Client: How does a small helical binder grip a site that mixes oily side chains, exposed backbone and charged residues? My target is NtaB, an FMN reductase (NADH) from Alphaproteobacteria.

The target sequence is: MMAANEHLSGRDERLFVPGTETSREFRTALGTFATGVTVVTAMGDQGPMGMTANSFTSLSLDPPLVLWSPAKNSSKHGGFTTATHFAIHVLGEEQDGLSASFTRGGTAFDGLAWEINAEGAPVIPGTLARFECALHAVHDGGDHSIVIGRVLRVAQRDGAPLCFSQGAFGRFARMT

The starting minibinder, 76 residues long, is: DSEEYLEEYIEELEYYIEHAKDKPGDEEYYEEIGDLMFEIYELFQELSEGGVDDEEVEKYKEKFQEYMQAYLLFFQ

Backbone model:
């Protein structure tokens, strides 16, 4: 009994089952995984659309595939799961304003320099990296869809990424 | 003045996020969350430019960070 308590008392971790009563704790645990920040763009029926996201993940080198996950409750979900082409923009550390702009519903492209690429997708020049994609597959992910893109073209520049961890935007700092 | 708006907007954001599960498929409701996120970001930029950085602002910044985490995980 005493020895078992000593082994358990050396632990500072919390164990829980995800559910309605632990929703906040689950979000906190998910947030410990640091990510970059992206803006995903596609051409919609009413013009260009874009969405700030941090669900970007590499998937395959051959074929070159990436993915991200729009929420099914988003007004933009239908557009992003049916667009034949789209672009994922990895934001530089100085581009937190661009991240904030693409949380809005309808005016994020106003006053922004953007272009239409060879396949008809909107693209934003000057981000840290951009992956110009053809839609490869869409899979069910519960309250999200998994959108897989085949990467047709990459634009890239020097710079440091905008980071997101534990609810905060930040900068990448190299270890000594 | 921006500090007073910040409190109001953070409280409004909290209400929207906490009640989102009762609004499945309500695109306008979810779009309003994103618009509010932008407005709060703008208020923080104004406060920072004005040199305002007290305990009250830091408290709301921590709340905003929690809601940004929720937004990016569940509402994008």

Consultant: It has to cover the nonpolar patches without stranding the polar groups beside them. This design approaches mainly with its second and third helices and its tail. All structures and effects on binding here are computed, not measured. Each round is compared with the parent, the best design up to that point.

Client: What happens with p.Leu72Met and p.Phe74Gln? Binder Leu72 rests against target Thr52, Asn54 and Phe164, and Phe74 against target Arg27.

Consultant: The modelled interaction gets stronger, and this becomes the parent. Met72 keeps the leucine's partners and adds target Ala53, while Gln74 only grazes the target. Flexible methionine may fit this patch better, though either mutation could be responsible.

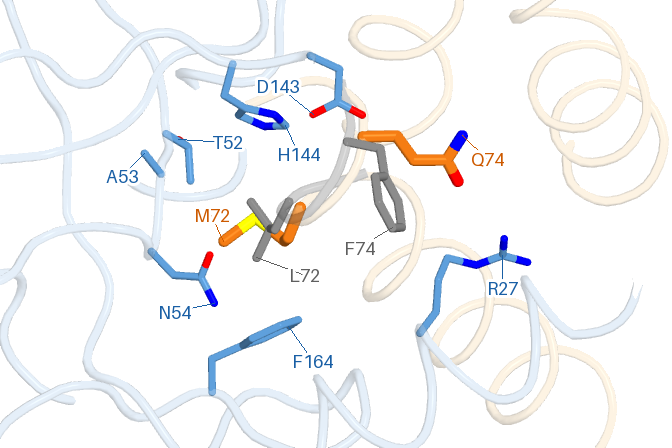
Mutations p.Leu72Met and p.Phe74Gln near target Arg27, Ala53 and Phe164, with old side chains gray, new ones orange and target residues blue. In every panel, a dashed line is a polar contact in that particular model; the discussion ignores those that don't recur across predictions.

Client: What about p.Ile10Val in the first helix and p.Asp26Thr in the following loop? Neither original residue has a steady target contact.

Consultant: The prediction is essentially unchanged, so the parent stays. Neither replacement engages the target, which probably explains the indifference.

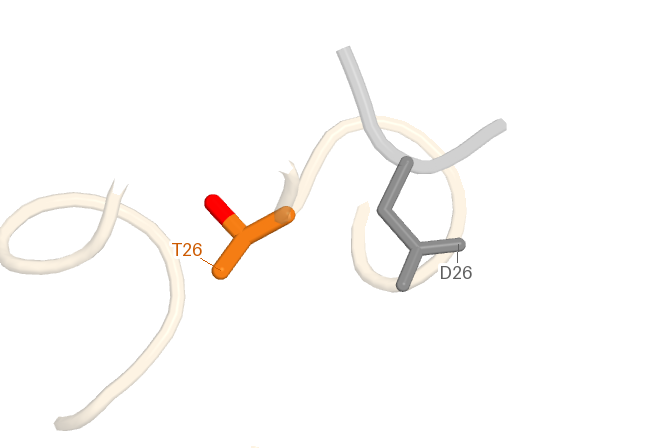
Mutation p.Asp26Thr, with no target residue near enough to draw.

Client: And p.Met68Ala with p.Phe75Tyr? Met68 lies on target Phe164 and Phe169, while Phe75 brushes target Met51, Ala71 and Ser74.

Consultant: It comes out about level in the prediction and is not kept. Ala68 still meets Phe164, and Tyr75 remains peripheral. The methionine's reach to Phe169 seems dispensable, at least in this pairing.

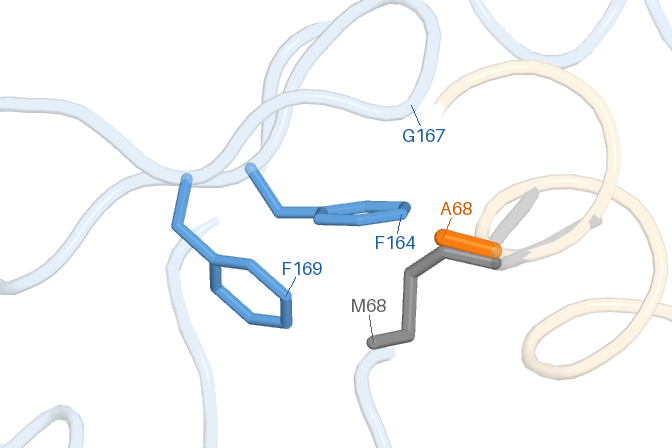
Mutation p.Met68Ala beside target Phe164, Gly167 and Phe169.

Client: Take p.Phe38Ala and p.Gln74Phe. In the second helix, Phe38 covers target Ala100, Ser101 and Arg104; in the third, Gln74 skims target Arg27 and Ala71.

Consultant: That pair is predicted to impair binding. Ala38 retains only Arg104, while the restored Phe74 returns to Arg27. Losing the broad ring at 38 is a plausible cause, but this also undoes part of the first round.

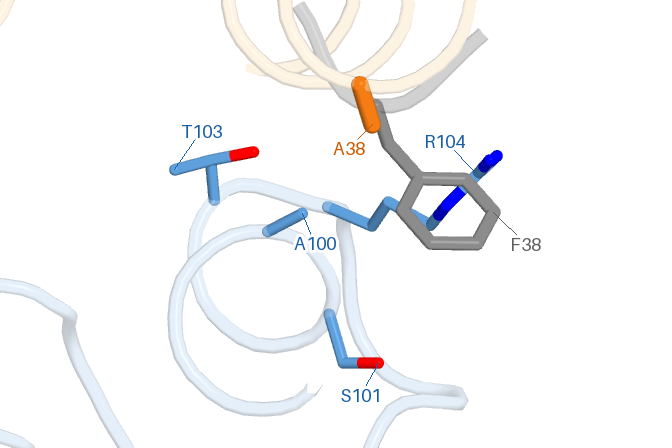
Mutation p.Phe38Ala facing target Ala100, Ser101 and Arg104.

Client: How do p.Gln45Tyr and p.Phe75Asn fare? Gln45 just reaches target Asp96, and Phe75 lightly touches target Met51, Ala71 and Ser74.

Consultant: They come out behind in the prediction. Tyr45 finds no steady partner, and Asn75 stays marginal. Elsewhere, binder Met72 loses target Ala53, and binder Gln76 shifts its hydrogen bonding from target Thr52 to Asn54. The tail may be reseated, but the contacts offer no clear explanation.

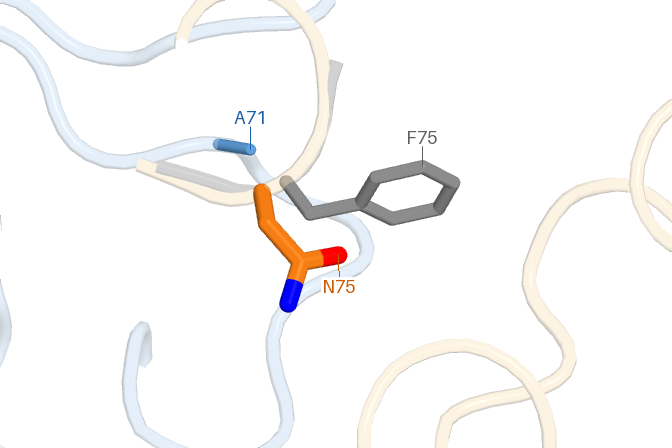
Mutation p.Phe75Asn near target Ala71.

Client: What of p.Gln65Ile and p.Ala70Gln in the third helix? Gln65 lies over target Gly167 and Ala168, and Ala70 meets target Arg27.

Consultant: This version is more likely to bind, by the model, and becomes the new parent. Both positions keep their partners, and binder Gln76 gains packing against target Met51. Isoleucine may suit the small glycine and alanine surface, and glutamine can lie along an arginine, but their contributions cannot be separated.

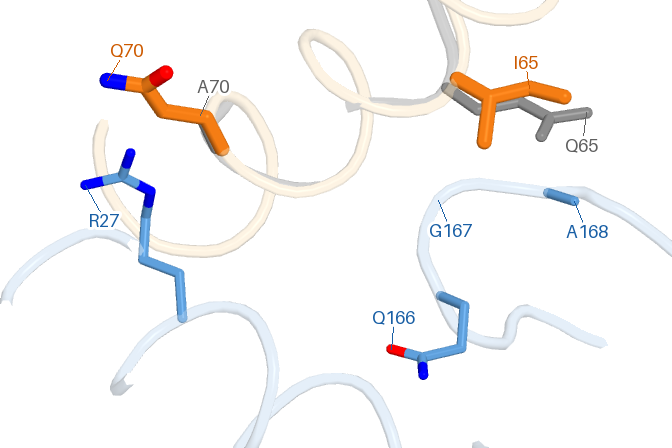
Mutations p.Gln65Ile and p.Ala70Gln with target Arg27, Gly167 and Ala168.

Client: Consider p.Tyr41Glu with p.Gln74Ser. Tyr41 covers target Asp96, Gly97 and Ala100, hydrogen bonding to Asp96 and the Gly97 backbone. Gln74 grazes target Ala71 and His144.

Consultant: The modelled interaction gets much weaker, and the binder has no reliable placement. Glutamate removes the ring and would put negative charge near Asp96, so I suspect it more than the peripheral serine.

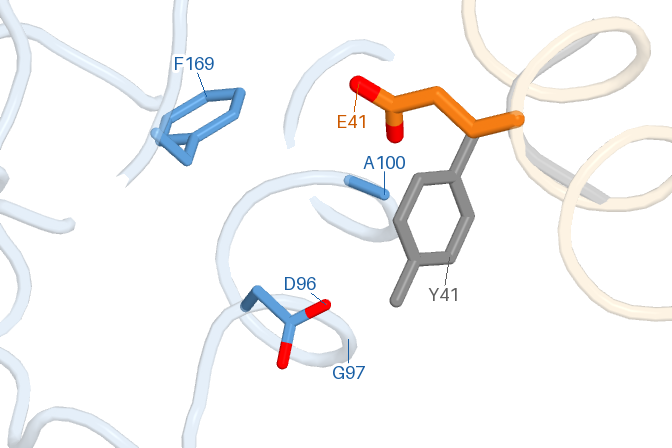
Mutation p.Tyr41Glu, overlaid on the parent's pose, by target Asp96, Gly97 and Ala100.

Client: What do p.Glu27Tyr and p.Gly34Ala do? Glu27 touches target Ser75, and the Gly34 backbone hydrogen bonds to target Thr103.

Consultant: They leave the design far behind in the prediction. Tyr27 contacts target Ser74 and Ser75, but Ala34 loses the Thr103 bond, and binder Asp35 loses its bond to target Gly105. Even a methyl group may be too much where the helix approaches so closely, although the tyrosine could contribute.

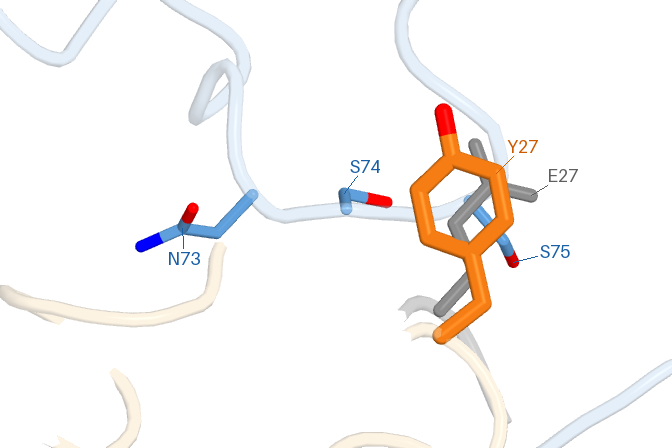
Mutation p.Glu27Tyr alongside target Asn73, Ser74 and Ser75.

Client: Suppose the mutations are p.Asp35Ser and p.Leu73Ala. Asp35 bonds to the backbone of target Gly105. Leu73 nestles against target Arg27 and Leu30, its backbone bonding to target His144.

Consultant: Binding is predicted to be severely impaired, and there is no trustworthy pose to read contacts from. Serine may be too short to reach Gly105, and alanine would give up most of the leucine's nonpolar surface, perhaps loosening both helices at once.

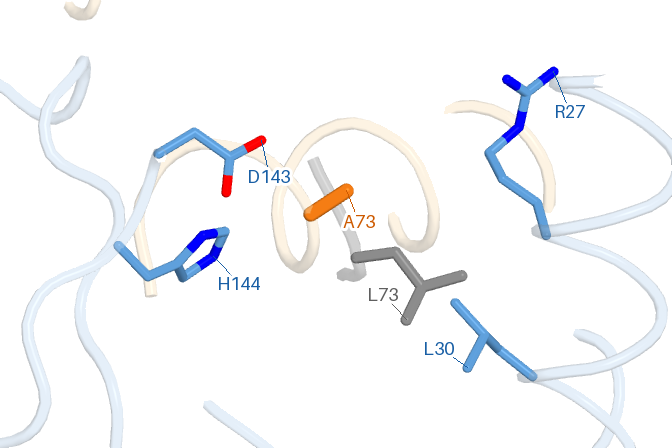
Mutation p.Leu73Ala, placed on the parent's pose, near target Arg27, Leu30 and His144.

Client: And p.Phe38Gly with p.Gln69Asn? Phe38 spans target Ala100, Ser101 and Arg104. Gln69 touches target Gly31 and Gly167, bonding to the latter's backbone.

Consultant: By the model, this one is less likely to bind. Gly38 makes backbone hydrogen bonds to target Thr103 and Arg104. Asn69 still touches Gly167 but bonds to the backbone of target Arg27 instead. Binder Glu42 even gains a salt bridge with Arg104, yet these polar contacts apparently cannot replace the ring and the glutamine's reach.

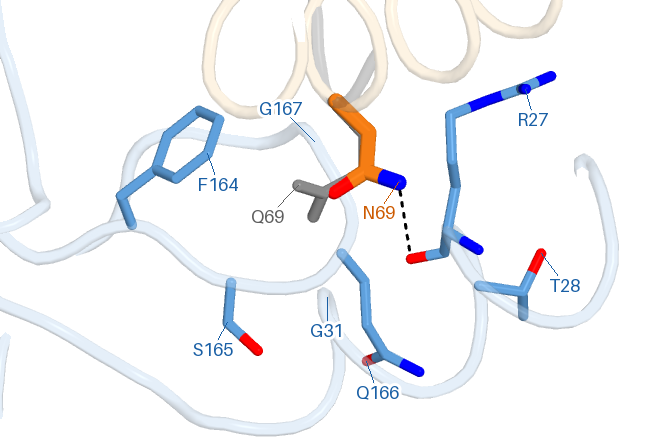
Mutation p.Gln69Asn among target Arg27, Gly31 and Gly167.

Client: How about p.Met37Ser and p.Phe38Leu? Met37 only brushes target Thr103, next to the patch that Phe38 covers.

Consultant: The pair falls far behind in the prediction, with no dependable bound arrangement. The parent's contacts do not explain so large a drop, since variants with alanine or glycine at 38 suffer less. Perhaps Met37 supports the binder's own fold, or leucine's shape fits poorly.

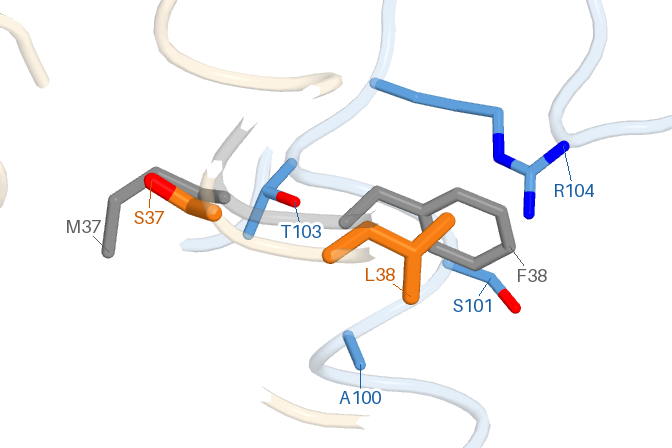
Mutations p.Phe38Leu and p.Met37Ser with target Ala100, Ser101, Thr103 and Arg104.

Client: What follows from p.Glu27Lys and p.Phe38Val? Glu27 sits against target Ser75, and Phe38 against target Ala100, Ser101 and Arg104.

Consultant: A weaker modelled interaction. Lys27 keeps Ser75, while Val38 contacts target Ala100, Thr103 and Arg104 but misses Ser101. Binder Gly34 also loses its hydrogen bond. Short, branched valine probably substitutes poorly for a flat ring, though the charge reversal at 27 may matter too.

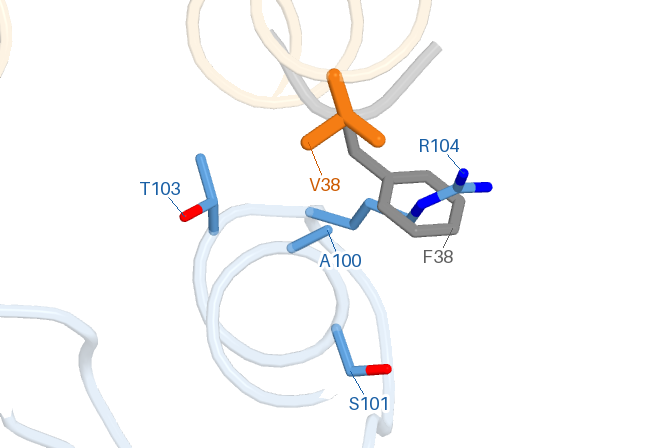
Mutation p.Phe38Val opposite target Ala100, Ser101, Thr103 and Arg104.

Client: Now p.Asp35Trp and p.Gln76Pro. Asp35 bonds to target Gly105. Gln76, at the binder's tip, rests on target Met51 and hydrogen bonds to the backbones of target Thr52 and Ala71.

Consultant: These are predicted to impair binding greatly. All those contacts vanish: Trp35 merely skims target Thr103 and Arg104, and Pro76 hardly reaches target Asp143. Proline has neither a backbone NH nor a side-chain amide, and tryptophan cannot accept hydrogen bonds as aspartate does, so both plausibly hurt.

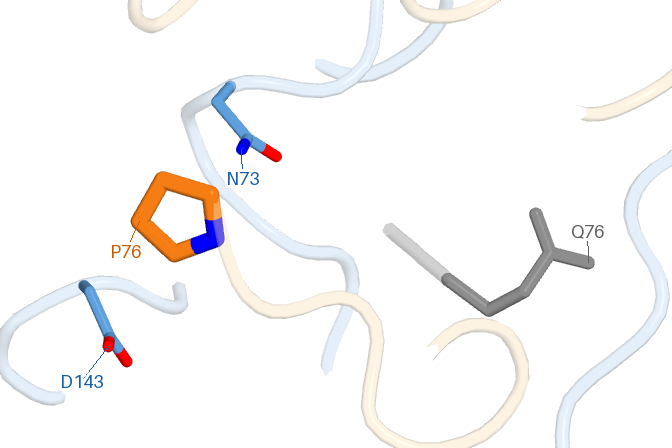
Mutation p.Gln76Pro near target Asn73 and Asp143, with the parent laid onto the new pose.

Client: What comes of p.Tyr41Gln and p.Glu66Arg? Tyr41 lies across target Asp96, Gly97 and Ala100, and Glu66 forms a salt bridge with target Arg24.

Consultant: The modelled interaction gets weaker. Gln41 keeps only Ala100, giving up the tyrosine's hydrogen bonds, and Arg66 puts a positive charge beside Arg24. Reduced coverage and charge repulsion could each contribute.

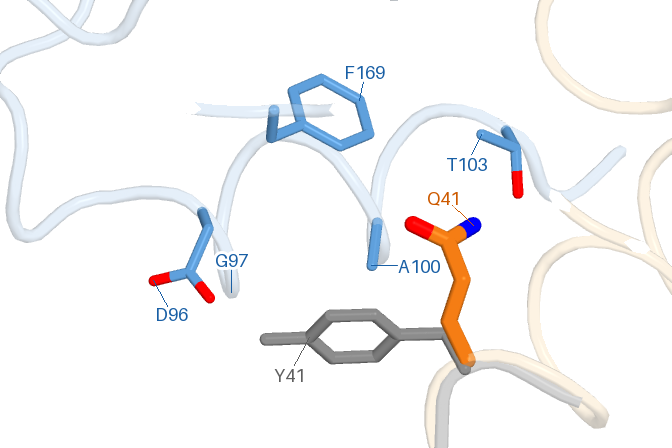
Mutation p.Tyr41Gln beside target Asp96, Gly97 and Ala100.

Client: Where do p.Met72Arg and p.Gln76Ile land? Met72 lies among target Thr52, Ala53, Asn54 and Phe164, and Gln76 holds target Met51, Thr52 and Ala71.

Consultant: Far behind the parent in the prediction, and the binder cannot be placed with confidence. Arginine would probably bury a charge where leucine and methionine both fit, while isoleucine's side chain cannot hydrogen bond.

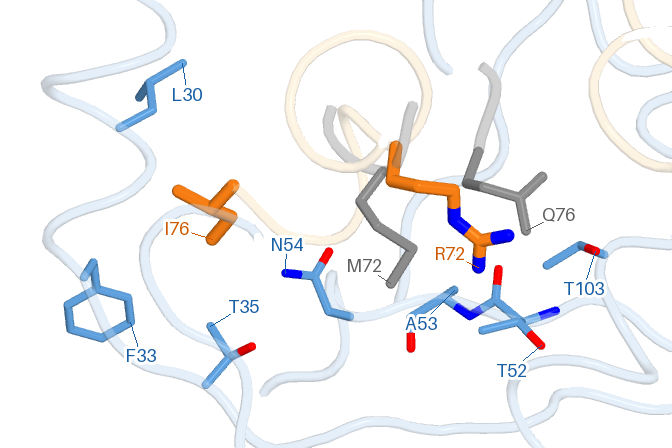
Mutations p.Gln76Ile and p.Met72Arg, overlaid on the parent's pose, near target Thr52, Ala53 and Asn54.

Client: How do p.Tyr30His and p.Tyr41Leu compare? Binder Tyr30 leans on target Asn73, while Tyr41 covers target Ala100 and hydrogen bonds to target Asp96 and Gly97.

Consultant: The model makes this variant much less likely to bind. His30 only grazes Asn73, and Leu41 has no lasting contact. Binder Glu31 and Gly34 also lose their bonds to target Ser75 and Thr103, suggesting that the second helix loosens along its length. Nonpolar bulk alone seems insufficient at 41.

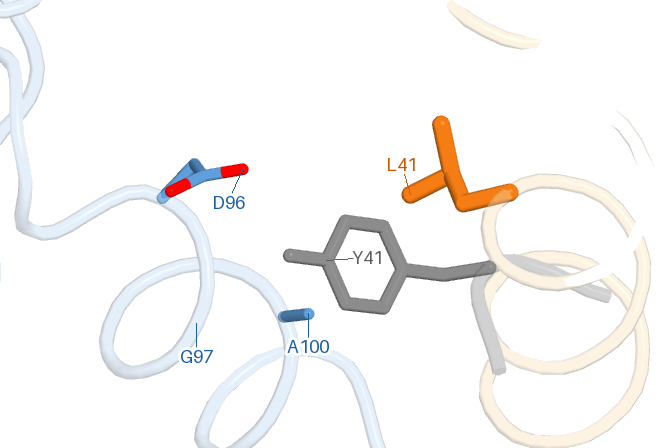
Mutation p.Tyr41Leu facing target Asp96, Gly97 and Ala100.

Client: What about p.Gly25Ile and p.Tyr30Gln? Gly25, in the loop before the second helix, just brushes target Asn73, on which Tyr30 rests.

Consultant: They are predicted to impair binding. Ile25 gets no firmer hold, and Gln30 only skims target Asn73, Ser74 and Ser75. As with histidine, losing the tyrosine's packing may be the cost, though isoleucine could also strain a loop that glycine accommodates easily.

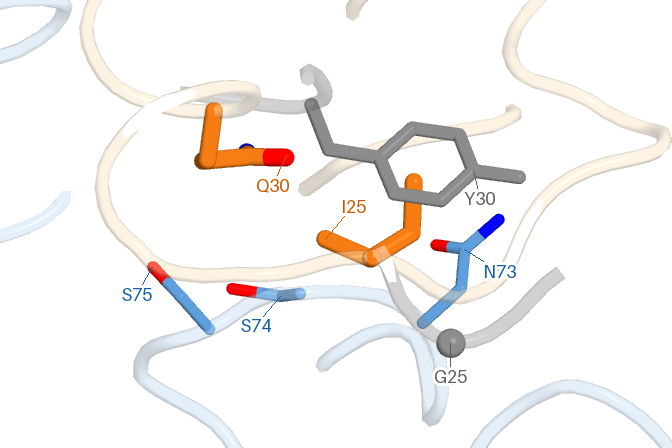
Mutations p.Tyr30Gln and p.Gly25Ile by target Asn73, Ser74 and Ser75.

Client: And p.Glu27Gln with p.Glu31Lys? Both glutamates touch target Ser75, and Glu31 hydrogen bonds to it.

Consultant: That combination comes out behind in the prediction. Gln27 keeps Ser75 and adds target Ser74, but Lys31 leaves Ser75 for target Gly105. The lost hydrogen bond is a likely reason, though the two mutations also make this end of the helix less negative.

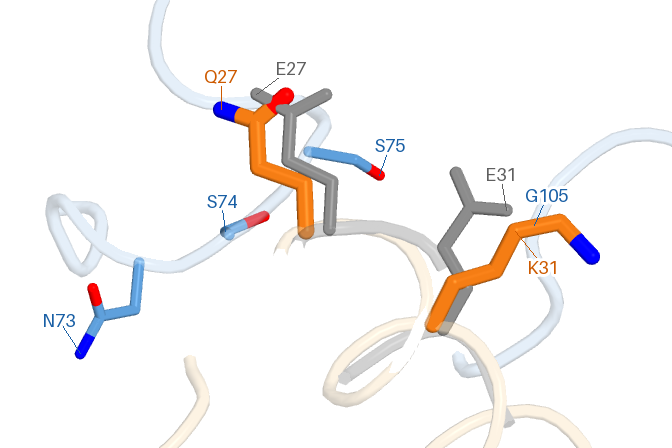
Mutations p.Glu27Gln and p.Glu31Lys with target Ser74, Ser75 and Gly105.

Client: Which design is best overall?

Consultant: The parent from the sixth round, carrying p.Gln65Ile, p.Ala70Gln, p.Leu72Met and p.Phe74Gln. It comes out far ahead of the start in the prediction, with a confidently modelled interface.

Its sequence is: DSEEYLEEYIEELEYYIEHAKDKPGDEEYYEEIGDLMFEIYELFQELSEGGVDDEEVEKYKEKFIEYMQQYMLQFQ

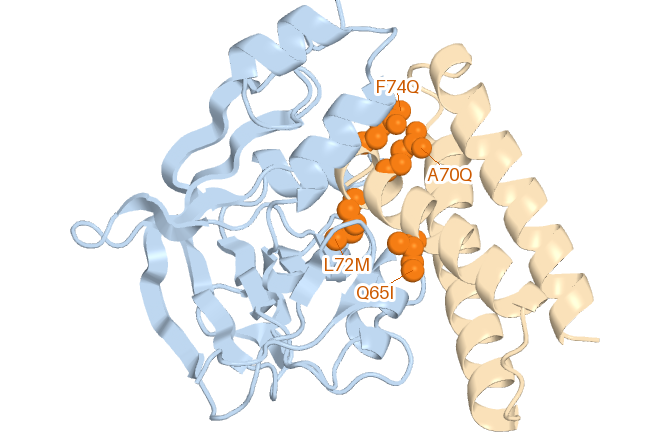
The whole final complex, with the target pale blue, the binder pale orange and the side chains that differ from the start as orange spheres.

Client: So what does this target want from a binder?

Consultant: Since the mutations come in pairs, preferences at single positions are inferences. On the binder's second helix, the predictions favor aromatic rings: Phe38 over target Ala100, Ser101 and Arg104, Tyr41 bonding to target Asp96 and Gly97, and Tyr30 on target Asn73. They also favor tiny Gly34 beside target Thr103, and the hydrogen bond acceptors Glu31 and Asp35 facing target Ser75 and Gly105.

On the third helix, they favor nonpolar side chains: Ile65 over target Gly167 and Ala168, Met72 by target Ala53 and Phe164, and Leu73 against target Leu30. Around these, binder Glu66 pairs with target Arg24, Gln70 lies along target Arg27, and the amides of Gln69 and the tail's Gln76 reach exposed target backbone. Binder positions 10, 26 and 68 appear more tolerant.

The predictions argue against replacing those rings with smaller side chains, crowding position 34, putting a charge at 72, removing the hydrogen bonding groups at 35 and 76, or placing like charges next to target Asp96 and Arg24.